# Shaping a minibinder against thiamine diphosphokinase

Our starting design is a helical minibinder of 71 residues, and it sits against a patch made mostly of loops on its target, thiamine diphosphokinase. Every structure we look at, and everything we conclude about binding, is computed rather than measured.

The target: MTAIGIIGNGPQNYPDFAPFKEEIDFWIAADRGALALLAHNIPIDLAVGDFDSITADEKEHVRLHAKQFEEYPAEKDETDLEIALLKALEKHPERLYLFGVTGGRLDHEMINIQLLHTITENGVHGMIVDQSNLVELYKPGEYTVESSALYTNISFIPFSPTIKGLTLTGFYYPLSDKTVTWGSTLCISNRLIRNIGTFSFAEGILLLIKSRDTIQR

The starting design: MTLAEKLFEVIKKYAPEENLENVKEAIEYMAGDATSIEELEDVLEDFYENYLGQNGRTEEDYQEMLEELNQ

Modelled complex:
Amino acid sequence: MTAIGIIGNGPQNYPDFAPFKEEIDFWIAADRGALALLAHNIPIDLAVGDFDSITADEKEHVRLHAKQFEEYPAEKDETDLEIALLKALEKHPERLYLFGVTGGRLDHEMINIQLLHTITENGVHGMIVDQSNLVELYKPGEYTVESSALYTNISFIPFSPTIKGLTLTGFYYPLSDKTVTWGSTLCISNRLIRNIGTFSFAEGILLLIKSRDTIQR
Amino acid sequence: MTLAEKLFEVIKKYAPEENLENVKEAIEYMAGDATSIEELEDVLEDFYENYLGQNGRTEEDYQEMLEELNQ
């Protein structure tokens, strides 16, 4: 299993799914996210949830088209997204994409971004993707960033009190061995000057957010 | 000397020495197609706001760079 996609119960601010359809081997839908997969003609390999946000007719439609359908009680300890994540991690993918998990209530969005840490702790490369953003979480190391016509803004956001040794090469606003603290804006809205840039750091937890301006004209 | 090289010569006095190769590459990319000093001023303003100012360069430093650029 190379890549798994999870589509959550959040707002319909999806990216163009076309590039992801070719890469993703297994699709999991959490609750209402199943309707989004159907609307985009994406096969549902697993649908999970209490399905309390859709009509009875919609639920029957999902049940008939999903390869596996797992219904859970509405009152449970885990969210539908957490259940979907556990099912995905059991398959040991190389990459895990989360869709439909941003753009709604801020508290849900913040918790969903924190799931990237859980994904990383399981040795999986996790990504949250929506219409305007691609979000990744990194632990200390050396990494590359590839250019994208879709997401030209690249922001490095401390997700720990400090980031030490932050080095950015191949960017408009390069850094060399910089200490960056929580709340700093030093590393937002950067851009690549090459097809591939590099970033590295020695200590901390870092969010990488690739974004585009959706209201820019 | 290109306009981008002129801009870099102004900026390099204010950028960290250990980062100069990377700054040069960035400036040459951002100003490579410049045809006027006014275009260089636009790049300098952007670079000050998003990098040099956040790395401890003052408004006075920025004004000095503008003056030097217009010589």

From the binder's second helix, Asn19 and Asn22 rest against the target's Pro174, and Asn19 also hydrogen-bonds to its backbone. Ala26, Tyr29 and Met30 cover the target's Tyr172. Tyr29 and Glu25 meet the target's Ile193, and Glu25 forms a salt bridge with its Arg194.

From the third helix, Asp46, Phe47, Asn50 and Tyr51 gather around the target's Tyr173, with Tyr51 extending to Pro174. In the loop that follows, the binder's Gln54 and Asn55 hydrogen-bond to the target's Leu186 backbone and Lys178, respectively. All the swaps we discuss are in the binder, each made on the best design so far.

## 1. Y51F

We begin with Y51F, in the third helix, and predicted affinity decreases. The binder's Tyr51 lies against the target's Tyr173 and Pro174 and hydrogen-bonds to the Pro174 backbone. Phenylalanine keeps the ring but lacks the hydroxyl, and the variant can no longer be placed reliably on the target. That suggests the hydroxyl helps anchor the starting design.

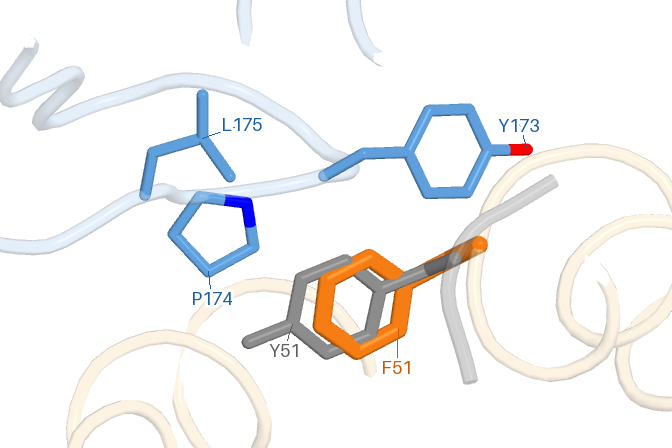
Y51F beside the target's Tyr173, Pro174 and Leu175, with the old side chain in gray, the new one in orange and target residues in blue. Throughout, dashed lines are the polar contacts of just the one model drawn; a bond that most other predictions lack is treated as absent in the text.

## 2. F47M and G53Y

Together, F47M and G53Y come out behind in the prediction. The binder's Phe47 leans on the target's Tyr173, while Gly53, in the loop, has no lasting contact. The variant's position is uncertain, so we cannot read new contacts. Losing an aromatic partner for Tyr173 could hurt, as could stiffening the loop, and we cannot separate the two.

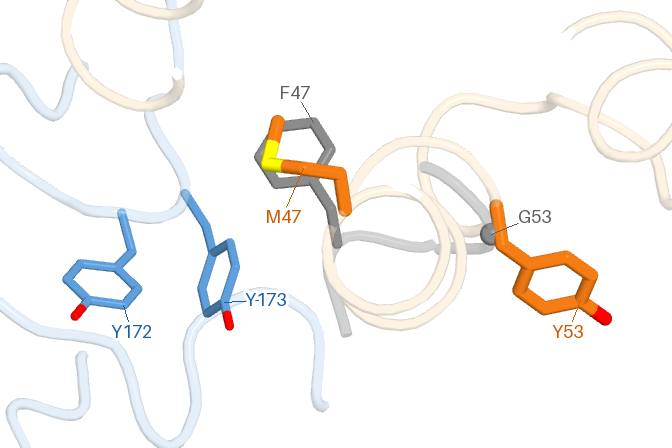
F47M and G53Y, shown with the target's Tyr172 and Tyr173.

## 3. E18D and Y51M

With E18D and Y51M, predicted affinity falls. The binder's Glu18 only grazes the target's Ser176, whereas methionine at 51 gives up both the ring and the hydroxyl that meet the target's Tyr173 and Pro174. No dependable binding arrangement emerges. Our first variant makes position 51 a suspect, but the shorter acid at 18 may contribute.

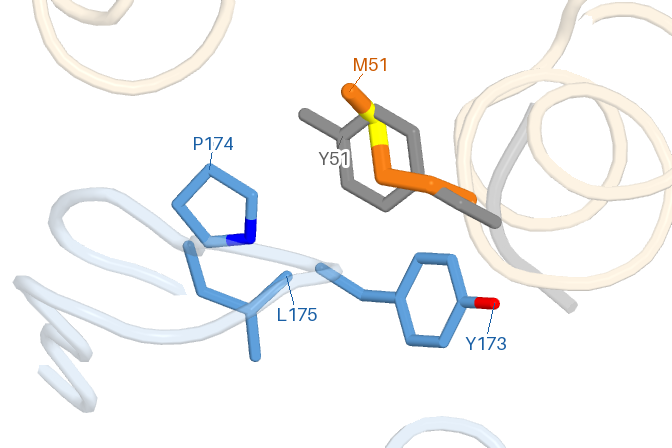
Y51M near the target's Tyr173, Pro174 and Leu175.

## 4. D46N and N50L

The pair D46N and N50L lands far behind in the prediction. Both binder positions face the target's Tyr173: Asp46 hydrogen-bonds to it, and Asn50 lies alongside. The swaps remove a charge and turn an amide into a hydrocarbon, and the complex becomes poorly defined. This side of Tyr173 may prefer polar neighbours, though neither swap can be blamed alone.

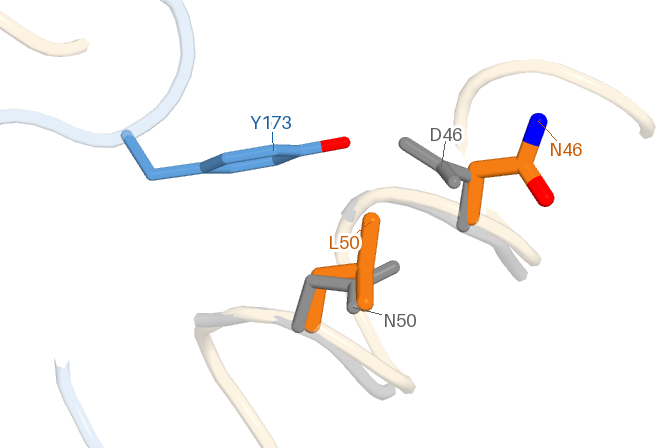
D46N and N50L around the target's Tyr173.

## 5. A26W

A26W, in the second helix, lowers predicted affinity sharply. The binder's Ala26 sets its methyl group against the target's Tyr172. With tryptophan, the prediction finds no convincing fit, probably because the helix lies too close to the target to admit a large ring. The starting design is still the best so far.

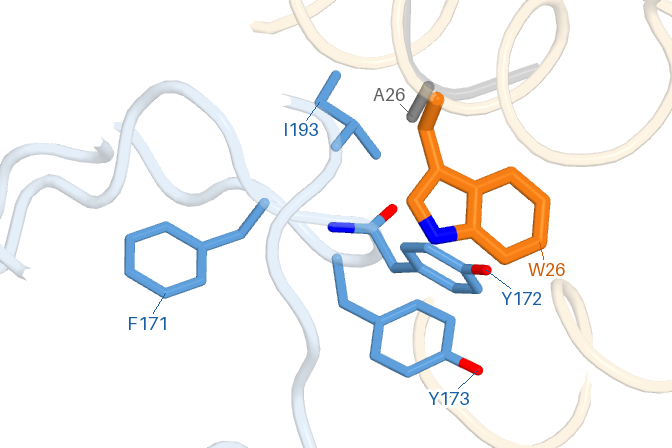
A26W laid onto the earlier design's pose, with the target's Phe171, Tyr172, Tyr173 and Ile193.

## 6. N19D and M30I

Combining N19D and M30I gives a variant that comes out ahead in the prediction. Where the binder's Asn19 engaged the target's Pro174, Asp19 hydrogen-bonds to both the backbone and the side chain of the target's Ser176. A carboxylate is well suited to accepting bonds from a backbone NH and a hydroxyl. Ile30 takes over methionine's nonpolar contact with the target's Tyr172.

Elsewhere, the binder's Glu18, Val23 and Ala26 now settle against the target's Ser176, Pro174 and Ile193, respectively. Asp46 loses its hydrogen bond to the target's Tyr173, so that bond appears dispensable here. We cannot divide the credit between the swaps, and we carry both forward.

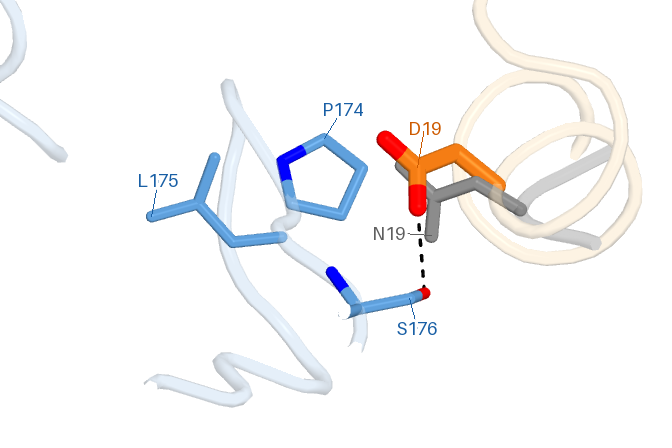
N19D with the target's Pro174, Leu175 and Ser176.

## 7. Y29F

Y29F leaves predicted affinity essentially unchanged. Like the tyrosine it replaces, the binder's Phe29 lies against the target's Tyr172 and Ile193, so the ring seems to do the work. With nothing gained, we keep Tyr29.

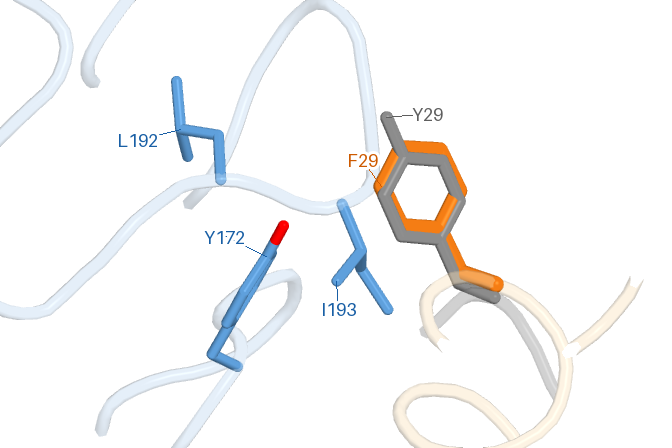
Y29F beside the target's Tyr172, Leu192 and Ile193.

## 8. E21D

For E21D, the prediction is about level with the best design so far. This position in the binder's second helix makes no sustained contact with the target before or after, and the swap preserves its charge. Glu21 stays.

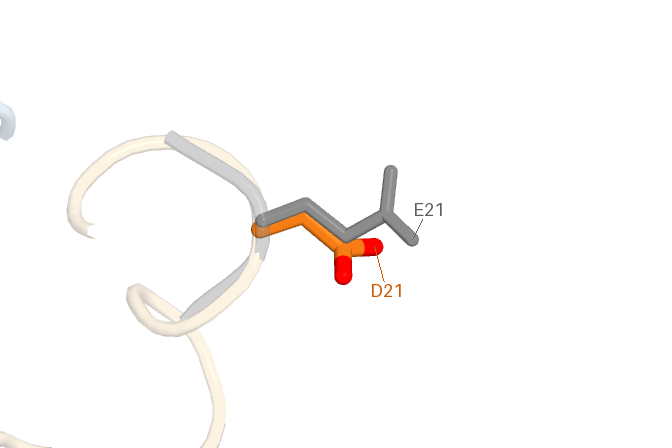
E21D, with no target residue close enough to be drawn.

## 9. N22G

When we make N22G, predicted affinity increases. The binder's Asn22 presses against the target's Pro174, while glycine merely brushes it. Glycine usually costs a helix some stability, so why would less contact help? Perhaps removing the side chain lets the helix settle more comfortably over the proline, although the contacts do not establish that. Gly22 joins the best design so far.

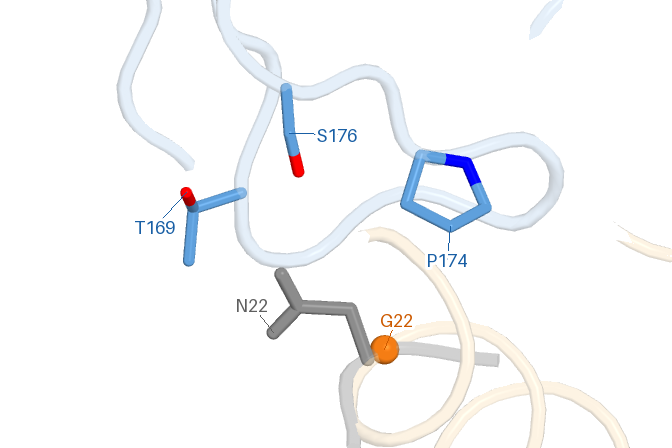
N22G with the target's Thr169, Pro174 and Ser176.

## 10. Y51F

On this updated design, Y51F comes out behind in the prediction. The binder stays in place, and Phe51 meets the target's Tyr173 and Pro174 just as Tyr51 does. Tyr51 shows no hydrogen bond to Pro174 in this background, so the contacts do not explain the drop. Still, tyrosine is now preferred in two different settings, and we keep it.

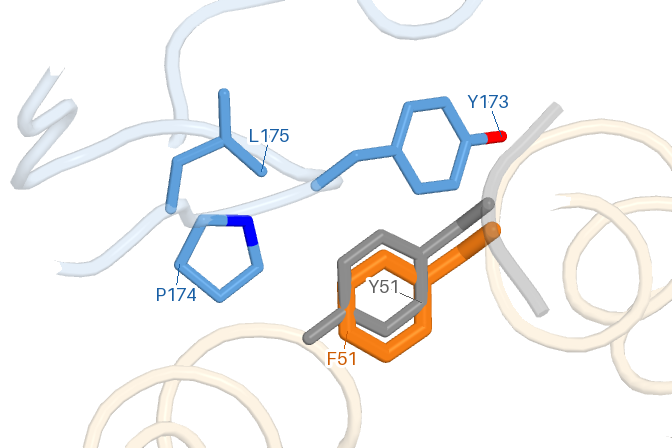
Y51F against the target's Tyr173, Pro174 and Leu175.

## 11. Y29F

We return to Y29F, now with Gly22 present, and predicted affinity holds steady. Either ring at this binder position covers the target's Tyr172 and Ile193, and the hydroxyl again seems to add little. Tyr29 remains.

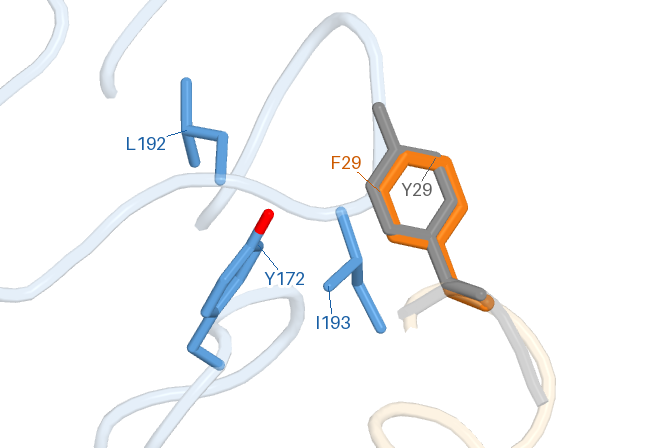
Y29F with the target's Tyr172, Leu192 and Ile193.

## 12. A26P

A26P brings a large decrease in predicted affinity. The binder's Pro26 touches the target's Tyr172 and Ile193, as alanine does, so the contacts alone do not account for it. Proline lacks the backbone NH a helix needs, and its ring takes extra room. Either could disturb a helix lying this close to the target.

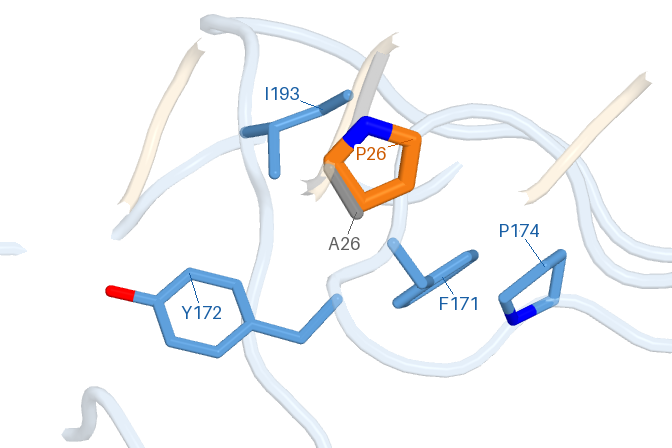
A26P among the target's Phe171, Tyr172, Pro174 and Ile193.

## 13. E25Q

With E25Q, the design falls far behind in the prediction. The binder's Glu25 runs along the target's Ile193 and forms a salt bridge with its Arg194. Glutamine has nearly the same shape but no charge, and the variant has no well-defined place on the target. We can infer that the charge pairing is an important anchor.

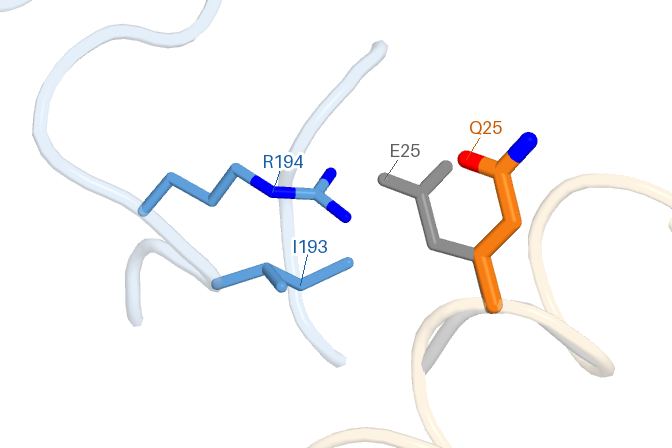
E25Q facing the target's Ile193 and Arg194.

## 14. A26R

Predicted affinity drops steeply with A26R. Where the binder's alanine nestles against the target's Tyr172 and Ile193, arginine brings a long, charged side chain, and the binding geometry becomes uncertain. Taken with tryptophan and proline, this points to a tight spot that needs a small residue at home in a helix.

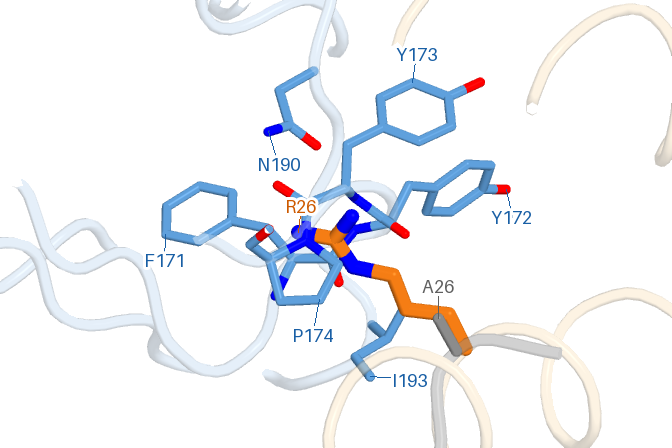
A26R laid onto the earlier design's pose, with target residues including Tyr172, Tyr173, Pro174 and Ile193.

## 15. N55Q

N55Q, in the loop after the third helix, comes out ahead in the prediction. The binder's Gln55 keeps asparagine's hydrogen bond to the target's Lys178 and adds contact with its Leu186. The extra methylene plausibly lets one side chain serve both a charged and a nonpolar neighbour. The binder's Tyr51 also regains its hydrogen bond to the target's Pro174 backbone. We carry Gln55 forward.

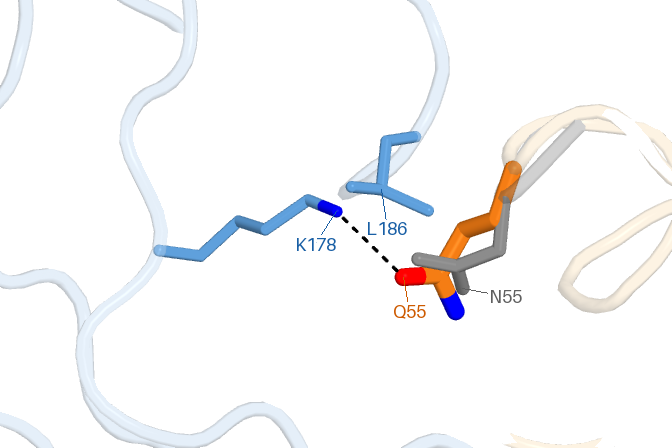
N55Q with the target's Lys178 and Leu186.

## 16. G22P

Under G22P, predicted affinity decreases. The binder's Pro22 makes fuller contact with the target's Pro174 than glycine does, but the backbone of the binder's Glu18 loses a hydrogen bond to the target's Ser176. Asparagine and proline both touch Pro174 more and both trail glycine, which suggests that clearance matters here. We keep Gly22.

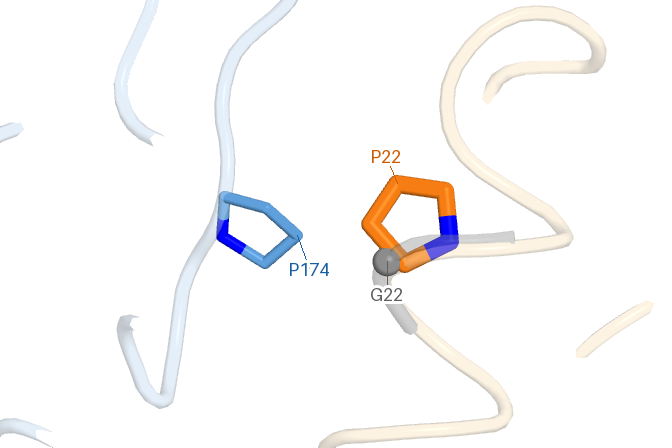
G22P against the target's Pro174.

## 17. Y29F

Applied to the design carrying Gln55, Y29F makes no appreciable difference to predicted affinity. The binder's ring still rests on the target's Tyr172 and Ile193, with or without its hydroxyl. We retain Tyr29.

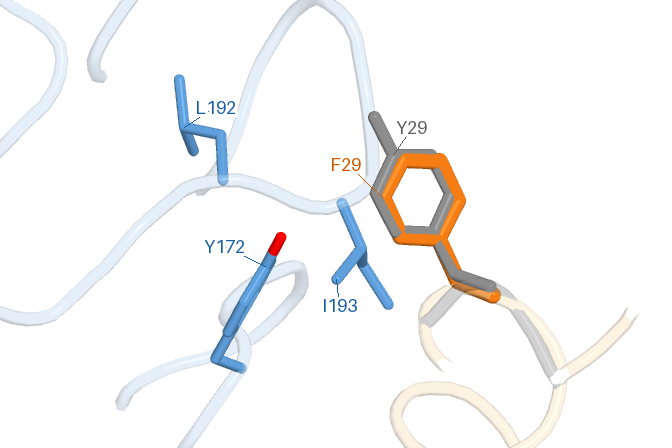
Y29F alongside the target's Tyr172, Leu192 and Ile193.

## What this target wants

The best design overall is variant 15, which carries N19D, N22G, M30I and N55Q. It comes out far ahead of the start in the prediction, and its interface is modelled with confidence.

Its sequence: MTLAEKLFEVIKKYAPEEDLEGVKEAIEYIAGDATSIEELEDVLEDFYENYLGQQGRTEEDYQEMLEELNQ

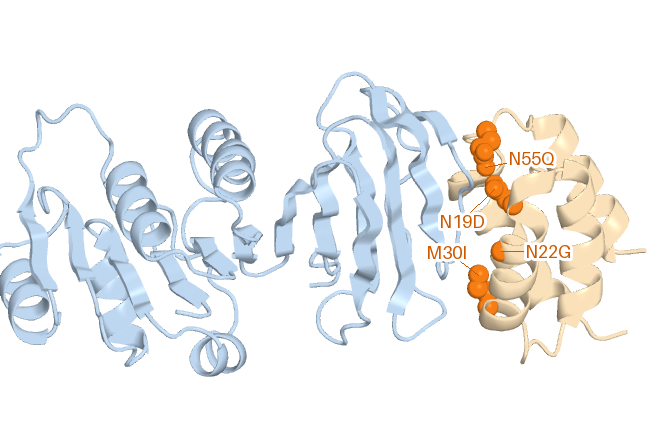
The whole final complex, with the target in pale blue, the binder in pale orange and side chains that differ from the start as orange spheres.

The predictions favor a binder whose second helix lies close along the target's loops. That means glycine at 22, next to the target's Pro174, and alanine at 26, against its Tyr172 and Ile193. Around them, the binder's Val23, Ile30 and a ring at 29 supply nonpolar contact, with tyrosine and phenylalanine serving about equally at 29. The same helix carries an acid at 25 for the target's Arg194, and Asp19, which arrived together with Ile30, joins Glu18 in holding the target's Ser176.

On the third helix, the predictions favor tyrosine at 51, spanning the target's Tyr173 and Pro174. The binder's Phe47 and Asn50 also meet Tyr173, though they were changed only in pairs with other positions. In the loop, the binder's Gln54 engages the target's Thr185 and Leu186, and glutamine at 55 reaches both Lys178 and Leu186.

What the predictions disfavor is bulk at 26, proline at 22 or 26, removing the charge at 25 and removing the hydroxyl at 51.